# Tuning a nanobody against a bacterial metal-transporting ATPase

The target is a bacterial cadmium, zinc and cobalt-transporting ATPase.

Target sequence, possibly a single domain: MKKKFKLQDLDCANCAAKMEEAIKKIQGVSDANVSFMTQKMTIEAEDGRFDEIMQEVVAVCKKVEPDCVIQL

Starting nanobody, numbered sequentially along the chain: QWQLVESGGGLVQAGGSLRLSCTASGFTSRDYGQAWYRQTAGNEREWVAYILINGRTFYAKSVKGRFTISRDNAKNTVYLQMNSLKPEDTAVYYCATVRDDDDYDFDYTYWGQGTPVTVSS

Predicted starting complex, target first:
Amino acid sequence: MKKKFKLQDLDCANCAAKMEEAIKKIQGVSDANVSFMTQKMTIEAEDGRFDEIMQEVVAVCKKVEPDCVIQL
Amino acid sequence: QWQLVESGGGLVQAGGSLRLSCTASGFTSRDYGQAWYRQTAGNEREWVAYILINGRTFYAKSVKGRFTISRDNAKNTVYLQMNSLKPEDTAVYYCATVRDDDDYDFDYTYWGQGTPVTVSS
Repeated sequence: MKKKFKLQDLDCANCAAKMEEAIKKIQGVSDANVSFMTQKMTIEAEDGRFDEIMQEVVAVCKKVEPDCVIQL
Repeated sequence: QWQLVESGGGLVQAGGSLRLSCTASGFTSRDYGQAWYRQTAGNEREWVAYILINGRTFYAKSVKGRFTISRDNAKNTVYLQMNSLKPEDTAVYYCATVRDDDDYDFDYTYWGQGTPVTVSS
């Protein structure tokens, strides 16, 4: 399953790169992109675990940039 | 065909100013985020400034307070005003955009050809 999400308050370009790296390490994620220029992220992950994996994505991104909100 | 064409680069003395232009064709510049990057020989491109679709601007620490990114929507053009230039600002400057239309499964980055800037001491 591959989904694109809007990001709110992503104010740090280096944080976007850190988020992308961290998301790629989550078990079940096959691809990830976090674009500062478009203020969006794209996640490709296992269909049966997608919602569970997105909770891990939210937690990881919160550690990198607490003010950034992923619009699920 | 989406194209970006940079202009305005050249030779300038330290402390001087230049204004770079990035003119878009094949798309409407205001509908997408745009950025300036720069590159020195043997190094990766580094971001310099972003202007987002909502008009917010962001700058690398090394240029904040000296450079300003802006748009002229009537000319389909994004500018980089570079003031108080330093020799370390010497680089090839590239503008970029990302095509992120909802009809596409993945984003694509378009780059201009680059415009060289040399700041002499």

Every structure and change in binding described here is a computer prediction, not a laboratory measurement.

## Ile53Leu

Q: The binder's Ile53, in CDR2, makes no consistent contact with the target. What does leucine do here?

A: It is predicted to be tolerated, ranking about the same, so the starting sequence remains the working design. Leu53 makes no consistent contact either, which probably explains the tie, although the neighboring Leu52 now touches target Phe36.

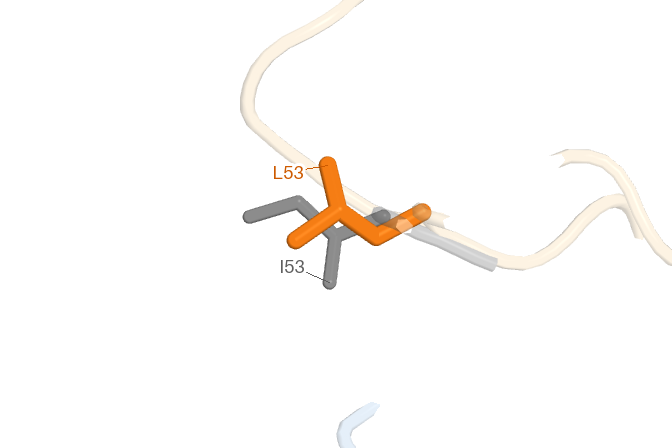
Ile53Leu, with the old side chain gray and the new one orange; target residues, blue in these close-ups, are too distant to appear. Throughout, dashed lines are the polar contacts of just the one model drawn; the description keeps to bonds found in a majority of the models.

## Asp100Tyr

Q: Asp100, in CDR3, rests against target Thr38 and forms a salt bridge with target Lys40. How does tyrosine compare?

A: This candidate ranks worse, and Asp100 stays. The binder cannot be placed reliably on the target. Tyrosine is neutral and larger, so the lost charge pairing and extra bulk are both plausible causes.

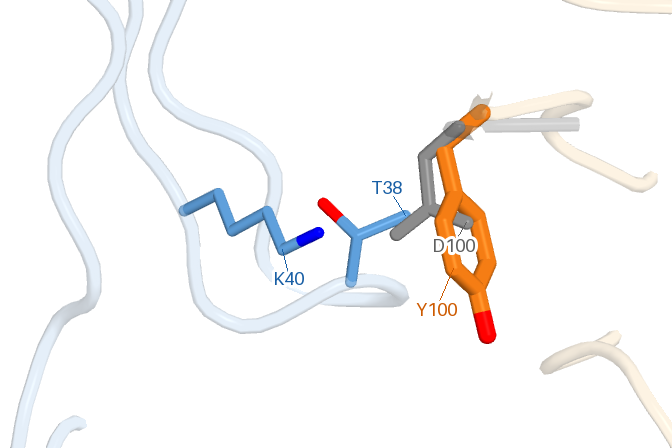
Asp100Tyr beside target Thr38 and Lys40.

## Phe58Asn

Q: In CDR2, Phe58 lies against the target's Asp11 and Phe36. What happens with asparagine?

A: The substitution is predicted to be damaging and is set aside. Its contacts are uncertain, but a small polar amide probably cannot replace the broad surface that phenylalanine offers the target's own aromatic ring.

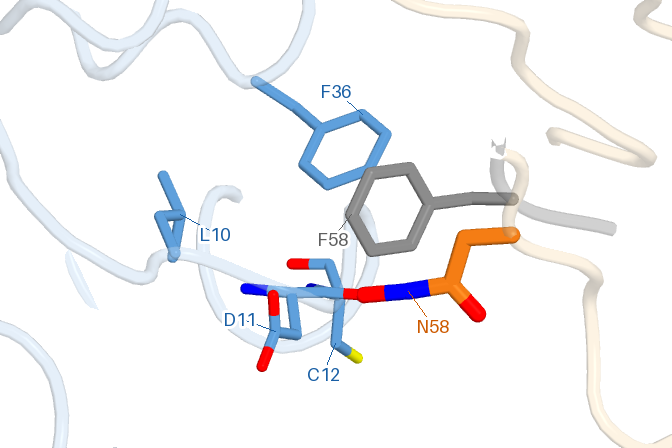
Phe58Asn with target Leu10, Asp11, Cys12 and Phe36.

## Asp103Glu

Q: Asp103, in CDR3, has no regular partner on the target. What follows from lengthening it by one carbon to glutamate?

A: The candidate ranks better, and Glu103 joins the working design. Its backbone hydrogen-bonds to the backbone of target Lys4. The binder's Asp102 and Asp105 also gain backbone hydrogen bonds with Lys4, and its Phe106 meets target Asp31. Since the charge is unchanged and the new bonds involve the main chain, the benefit may come from how the loop settles.

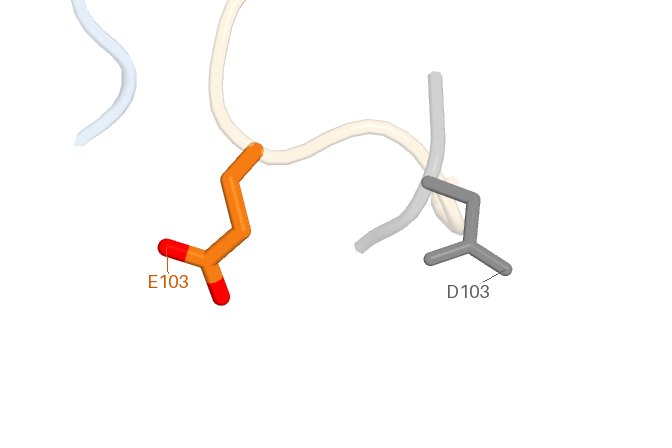
Asp103Glu, with the earlier binder overlaid on the new pose and no target residue near enough to draw.

## Leu52Tyr

Q: Leu52, in CDR2, nestles against target Met37 and Gln39. How does tyrosine fare in its place?

A: It ranks far worse, so leucine is retained. No dependable arrangement of the complex emerges. The longer, rigid ring may not fit a space that suits a compact, branched side chain.

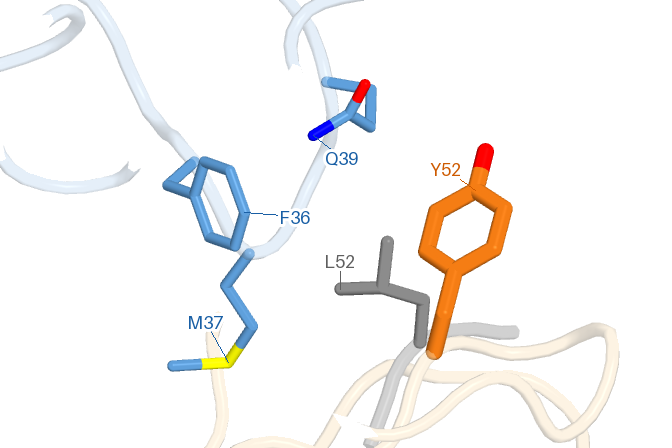
Leu52Tyr overlaid on the earlier design's pose, with target Phe36, Met37 and Gln39.

## Val98His

Q: Val98, in CDR3, touches the target's Met37 and Thr38. What is the effect of histidine?

A: Histidine is predicted to be very damaging, and Val98 remains. The binder's position becomes uncertain. A larger, polar ring is probably a poor match for the methionine that valine's methyl groups help to cover.

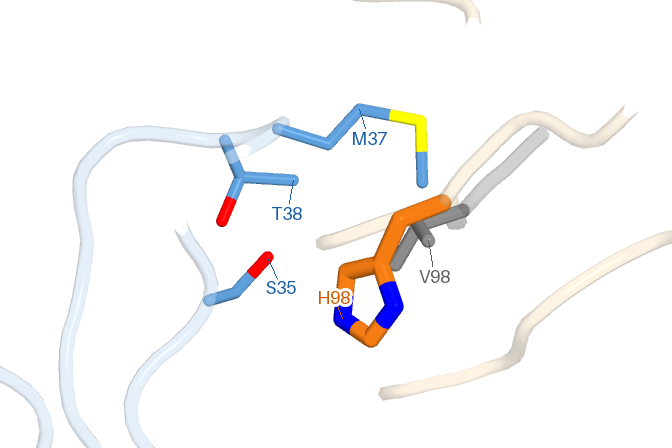
Val98His near target Ser35, Met37 and Thr38.

## Asp100Trp

Q: What if the binder's Asp100, which contacts target Thr38 and pairs with Lys40, becomes tryptophan?

A: The result ranks far worse and is dropped. As with tyrosine, the complex cannot be modelled with confidence. Both aromatics remove the negative charge and add bulk, suggesting that a small acid suits this spot.

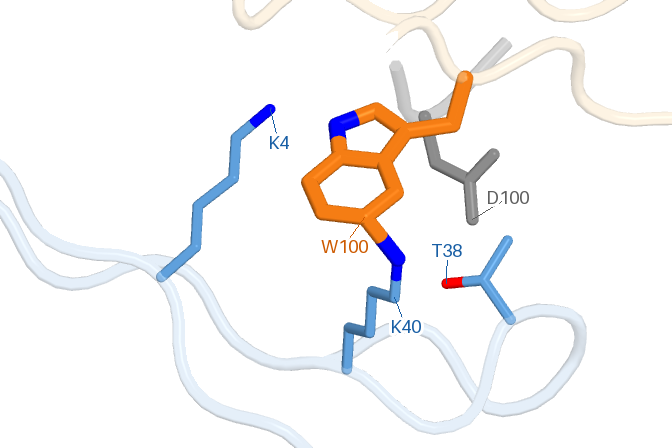
Asp100Trp with target Lys4, Thr38 and Lys40.

## Ala96Leu

Q: Ala96, at the base of CDR3, only grazes target Met37. What does leucine change?

A: This substitution is predicted to be advantageous and is carried forward. Leu96 sits against Met37, probably filling nonpolar space that alanine leaves open. Elsewhere, binder Trp47 gains a hydrogen bond to target Asn14 and binder Tyr50 regains contact with target Ala13, while binder Ala35 loses touch with Met37.

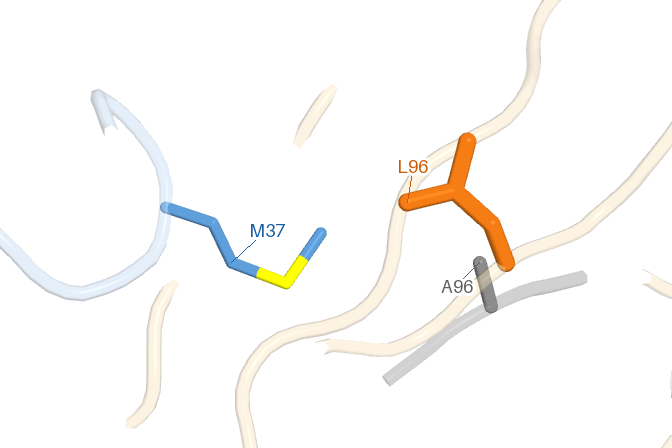
Ala96Leu next to target Met37.

## Phe106Tyr

Q: Phe106, in CDR3, lies across the target's strands, touching Lys2, Asp31, Ala32, Asn33, Thr42 and Glu44. What does tyrosine's added hydroxyl do?

A: The candidate ranks worse, so the working design keeps phenylalanine. Tyr106 merely brushes Lys2, and binder Asp105 loses both its salt bridge with target Lys2 and its backbone hydrogen bond to Lys4. The site may lack room for the hydroxyl, displacing the ring and its neighbor together.

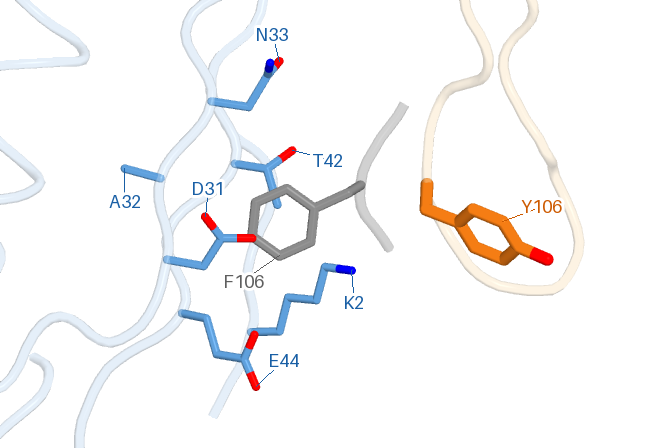
Phe106Tyr with target Lys2, Asp31, Ala32, Asn33, Thr42 and Glu44.

## Asp102Glu

Q: Asp102, in CDR3, makes a backbone hydrogen bond with target Lys4. How does the longer glutamate compare?

A: It is predicted to be damaging and is not adopted. Glu102 keeps the same hydrogen bond, so the contacts do not explain the decline.

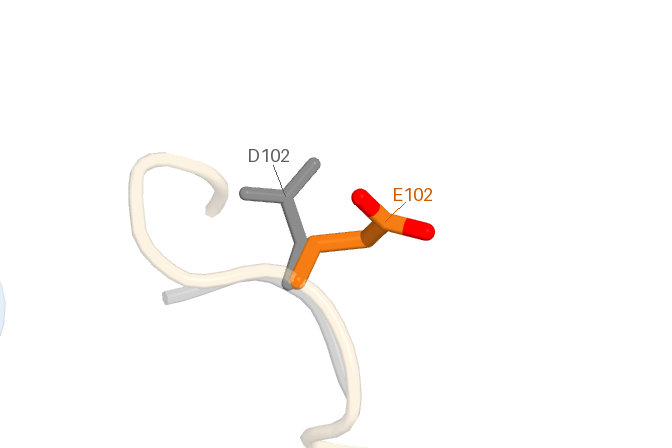
Asp102Glu, with no target residue close enough to show.

## Asp107Pro

Q: Asp107, in CDR3, forms a salt bridge with target Lys4 and a hydrogen bond with target Thr38. What happens with proline?

A: Proline ranks better and enters the working design. Pro107 leans on target Asn33, while binder Asp100 takes over the salt bridge to Lys4 and the hydrogen bond to Thr38. Asp100 gives up target Lys40, and binder Asp102 loses its backbone bond to Lys4. Proline restricts backbone motion, so it may steady the loop while another acid serves the old partners.

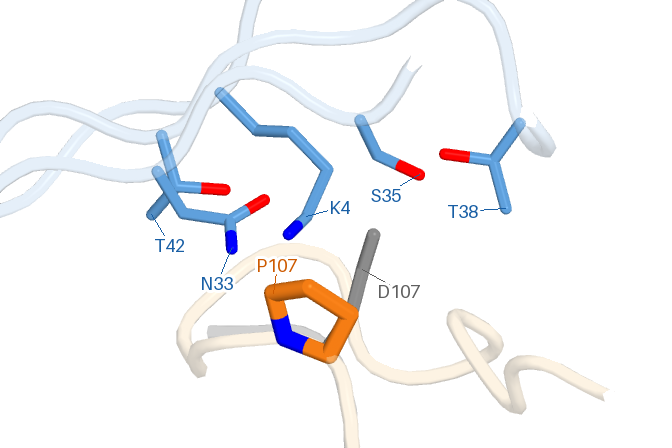
Asp107Pro among target Lys4, Asn33, Ser35, Thr38 and Thr42.

## Gly33Trp

Q: Gly33, in CDR1, makes only glancing contact with target Met37. What comes of putting tryptophan there?

A: The substitution is predicted to be severely damaging, and glycine stays. No trustworthy placement of the binder results. Glycine's lack of a side chain may leave room for Met37 that a large indole ring would take away.

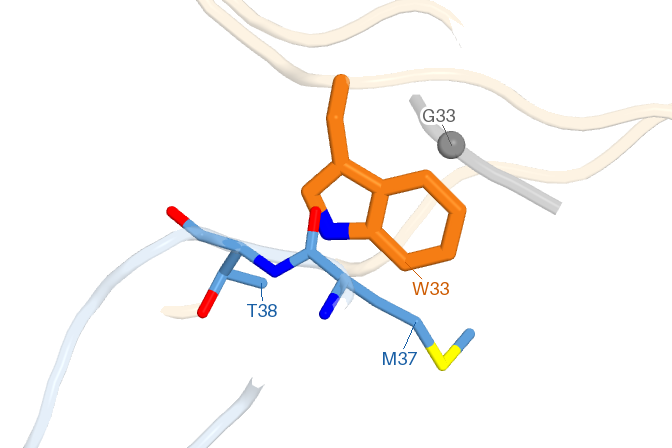
Gly33Trp with target Met37 and Thr38.

## Gly33Ile

Q: How does isoleucine, smaller than tryptophan, fare in place of the binder's Gly33, at the edge of target Met37?

A: It too ranks far worse and is discarded. The pose is again unresolved. Although isoleucine is a good chemical match for methionine, even this side chain may be too large here.

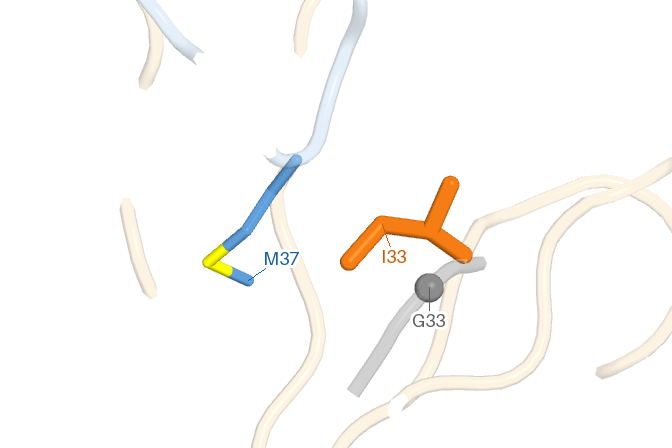
Gly33Ile beside target Met37.

## Asp102Glu, with Pro107 present

Q: The binder's Asp102 now only skims target Lys4. What does glutamate do in this setting?

A: This time it is predicted to be tolerated, ranking about level, and the working design keeps Asp102. Glu102 touches Lys4 just as lightly. The position may matter less now that its backbone bond is gone, a reminder that a substitution's effect can depend on the rest of the loop.

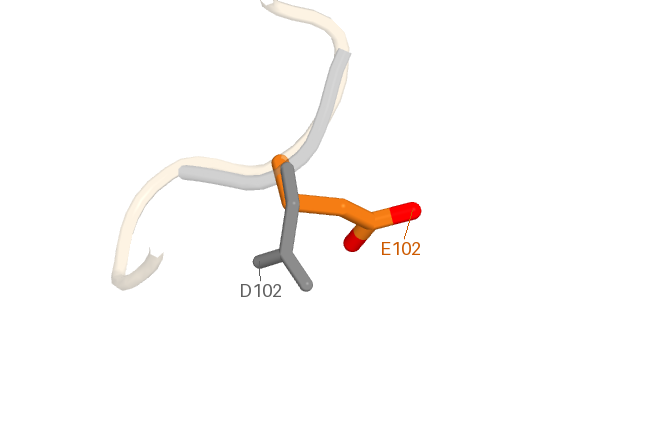
Asp102Glu, with no target residue within drawing distance.

## Phe58Asp

Q: The binder's Phe58 still lies against target Asp11 and Phe36. What if it becomes aspartate?

A: The candidate ranks worse, and Phe58 is kept. Asp58 has no lasting target contact. Binder Trp47 loses target Ala13 and Asn14, and binder Leu52 trades target Gln39 for Phe36. Binder Ala35 regains target Met37 and binder Arg56 hydrogen-bonds to the backbone of Asp11, apparently without making up the loss. Since neutral asparagine also ranks worse, the missing ring is a likelier cause than charge repulsion alone.

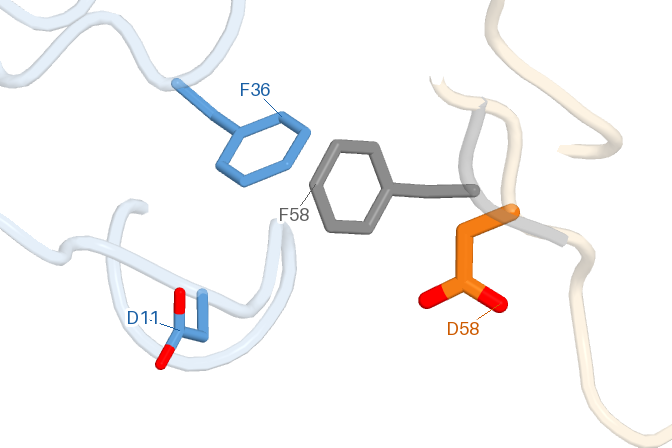
Phe58Asp with target Asp11 and Phe36.

## Asp100Arg

Q: The binder's Asp100 now sits against target Lys4 and Thr38, with a salt bridge to the first and a hydrogen bond to the second. How does arginine compare?

A: Arginine is predicted to be highly damaging, so aspartate remains. The new contacts cannot be read reliably. A positive charge near the target's lysines probably adds repulsion to the problem shared with tyrosine and tryptophan: a bulky residue replaces a small acid.

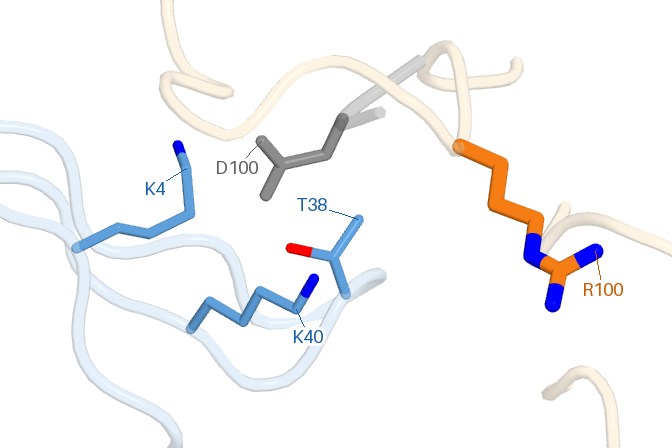
Asp100Arg overlaid on the earlier design's pose, with target Lys4, Thr38 and Lys40.

## Gly33Phe

Q: What does phenylalanine do in place of the binder's Gly33, which scarcely reaches target Met37?

A: It ranks far worse, leaving the working design unchanged. The complex has no well-defined arrangement. Together with tryptophan and isoleucine, this points to a lack of space, though small replacements are untested.

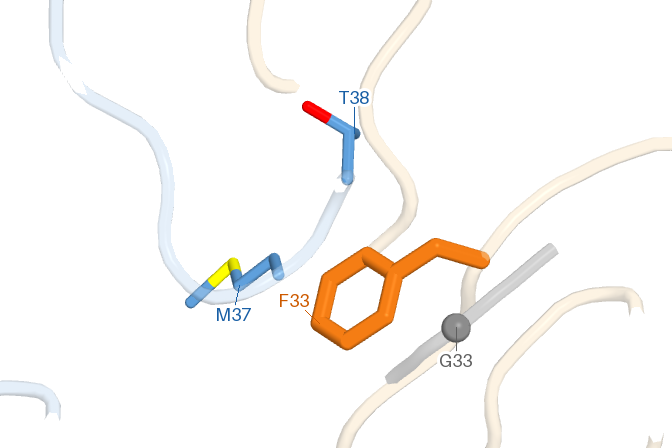
Gly33Phe near target Met37 and Thr38.

## Ala96Leu/Asp103Glu/Asp107Pro

The best design overall carries Ala96Leu/Asp103Glu/Asp107Pro. It ranks far better than the start, and its interface is predicted with confidence.

Final sequence: QWQLVESGGGLVQAGGSLRLSCTASGFTSRDYGQAWYRQTAGNEREWVAYILINGRTFYAKSVKGRFTISRDNAKNTVYLQMNSLKPEDTAVYYCLTVRDDDEYDFPYTYWGQGTPVTVSS

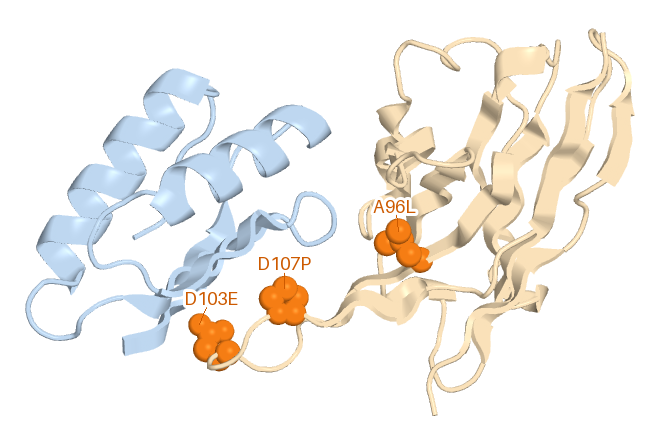
The final complex, with the target pale blue, the binder pale orange and side chains that differ from the start as orange spheres.

## What this target wants from a binder

Around target Phe36 and Met37, the predictions favor closely fitted hydrophobic side chains: an aromatic ring at binder position 58, leucine at 52 and 96, and valine at 98. The binder's Trp47 and Tyr50 extend this surface to target Ala13, and its Arg56 pairs with target Asp11, although these three are never varied.

Along the target's strands, they favor an acidic CDR3, with Asp100 and Asp105 pairing with target Lys4 and Lys2. That loop ranks best with phenylalanine at 106, proline at 107 and glutamate at 103, the last two perhaps acting through its shape.

They disfavor bulky residues at binder positions 33 and 100, tyrosine at 52 or 106, histidine at 98, and small polar residues at 58. Leucine at 53 and glutamate at 102 offer no predicted gain.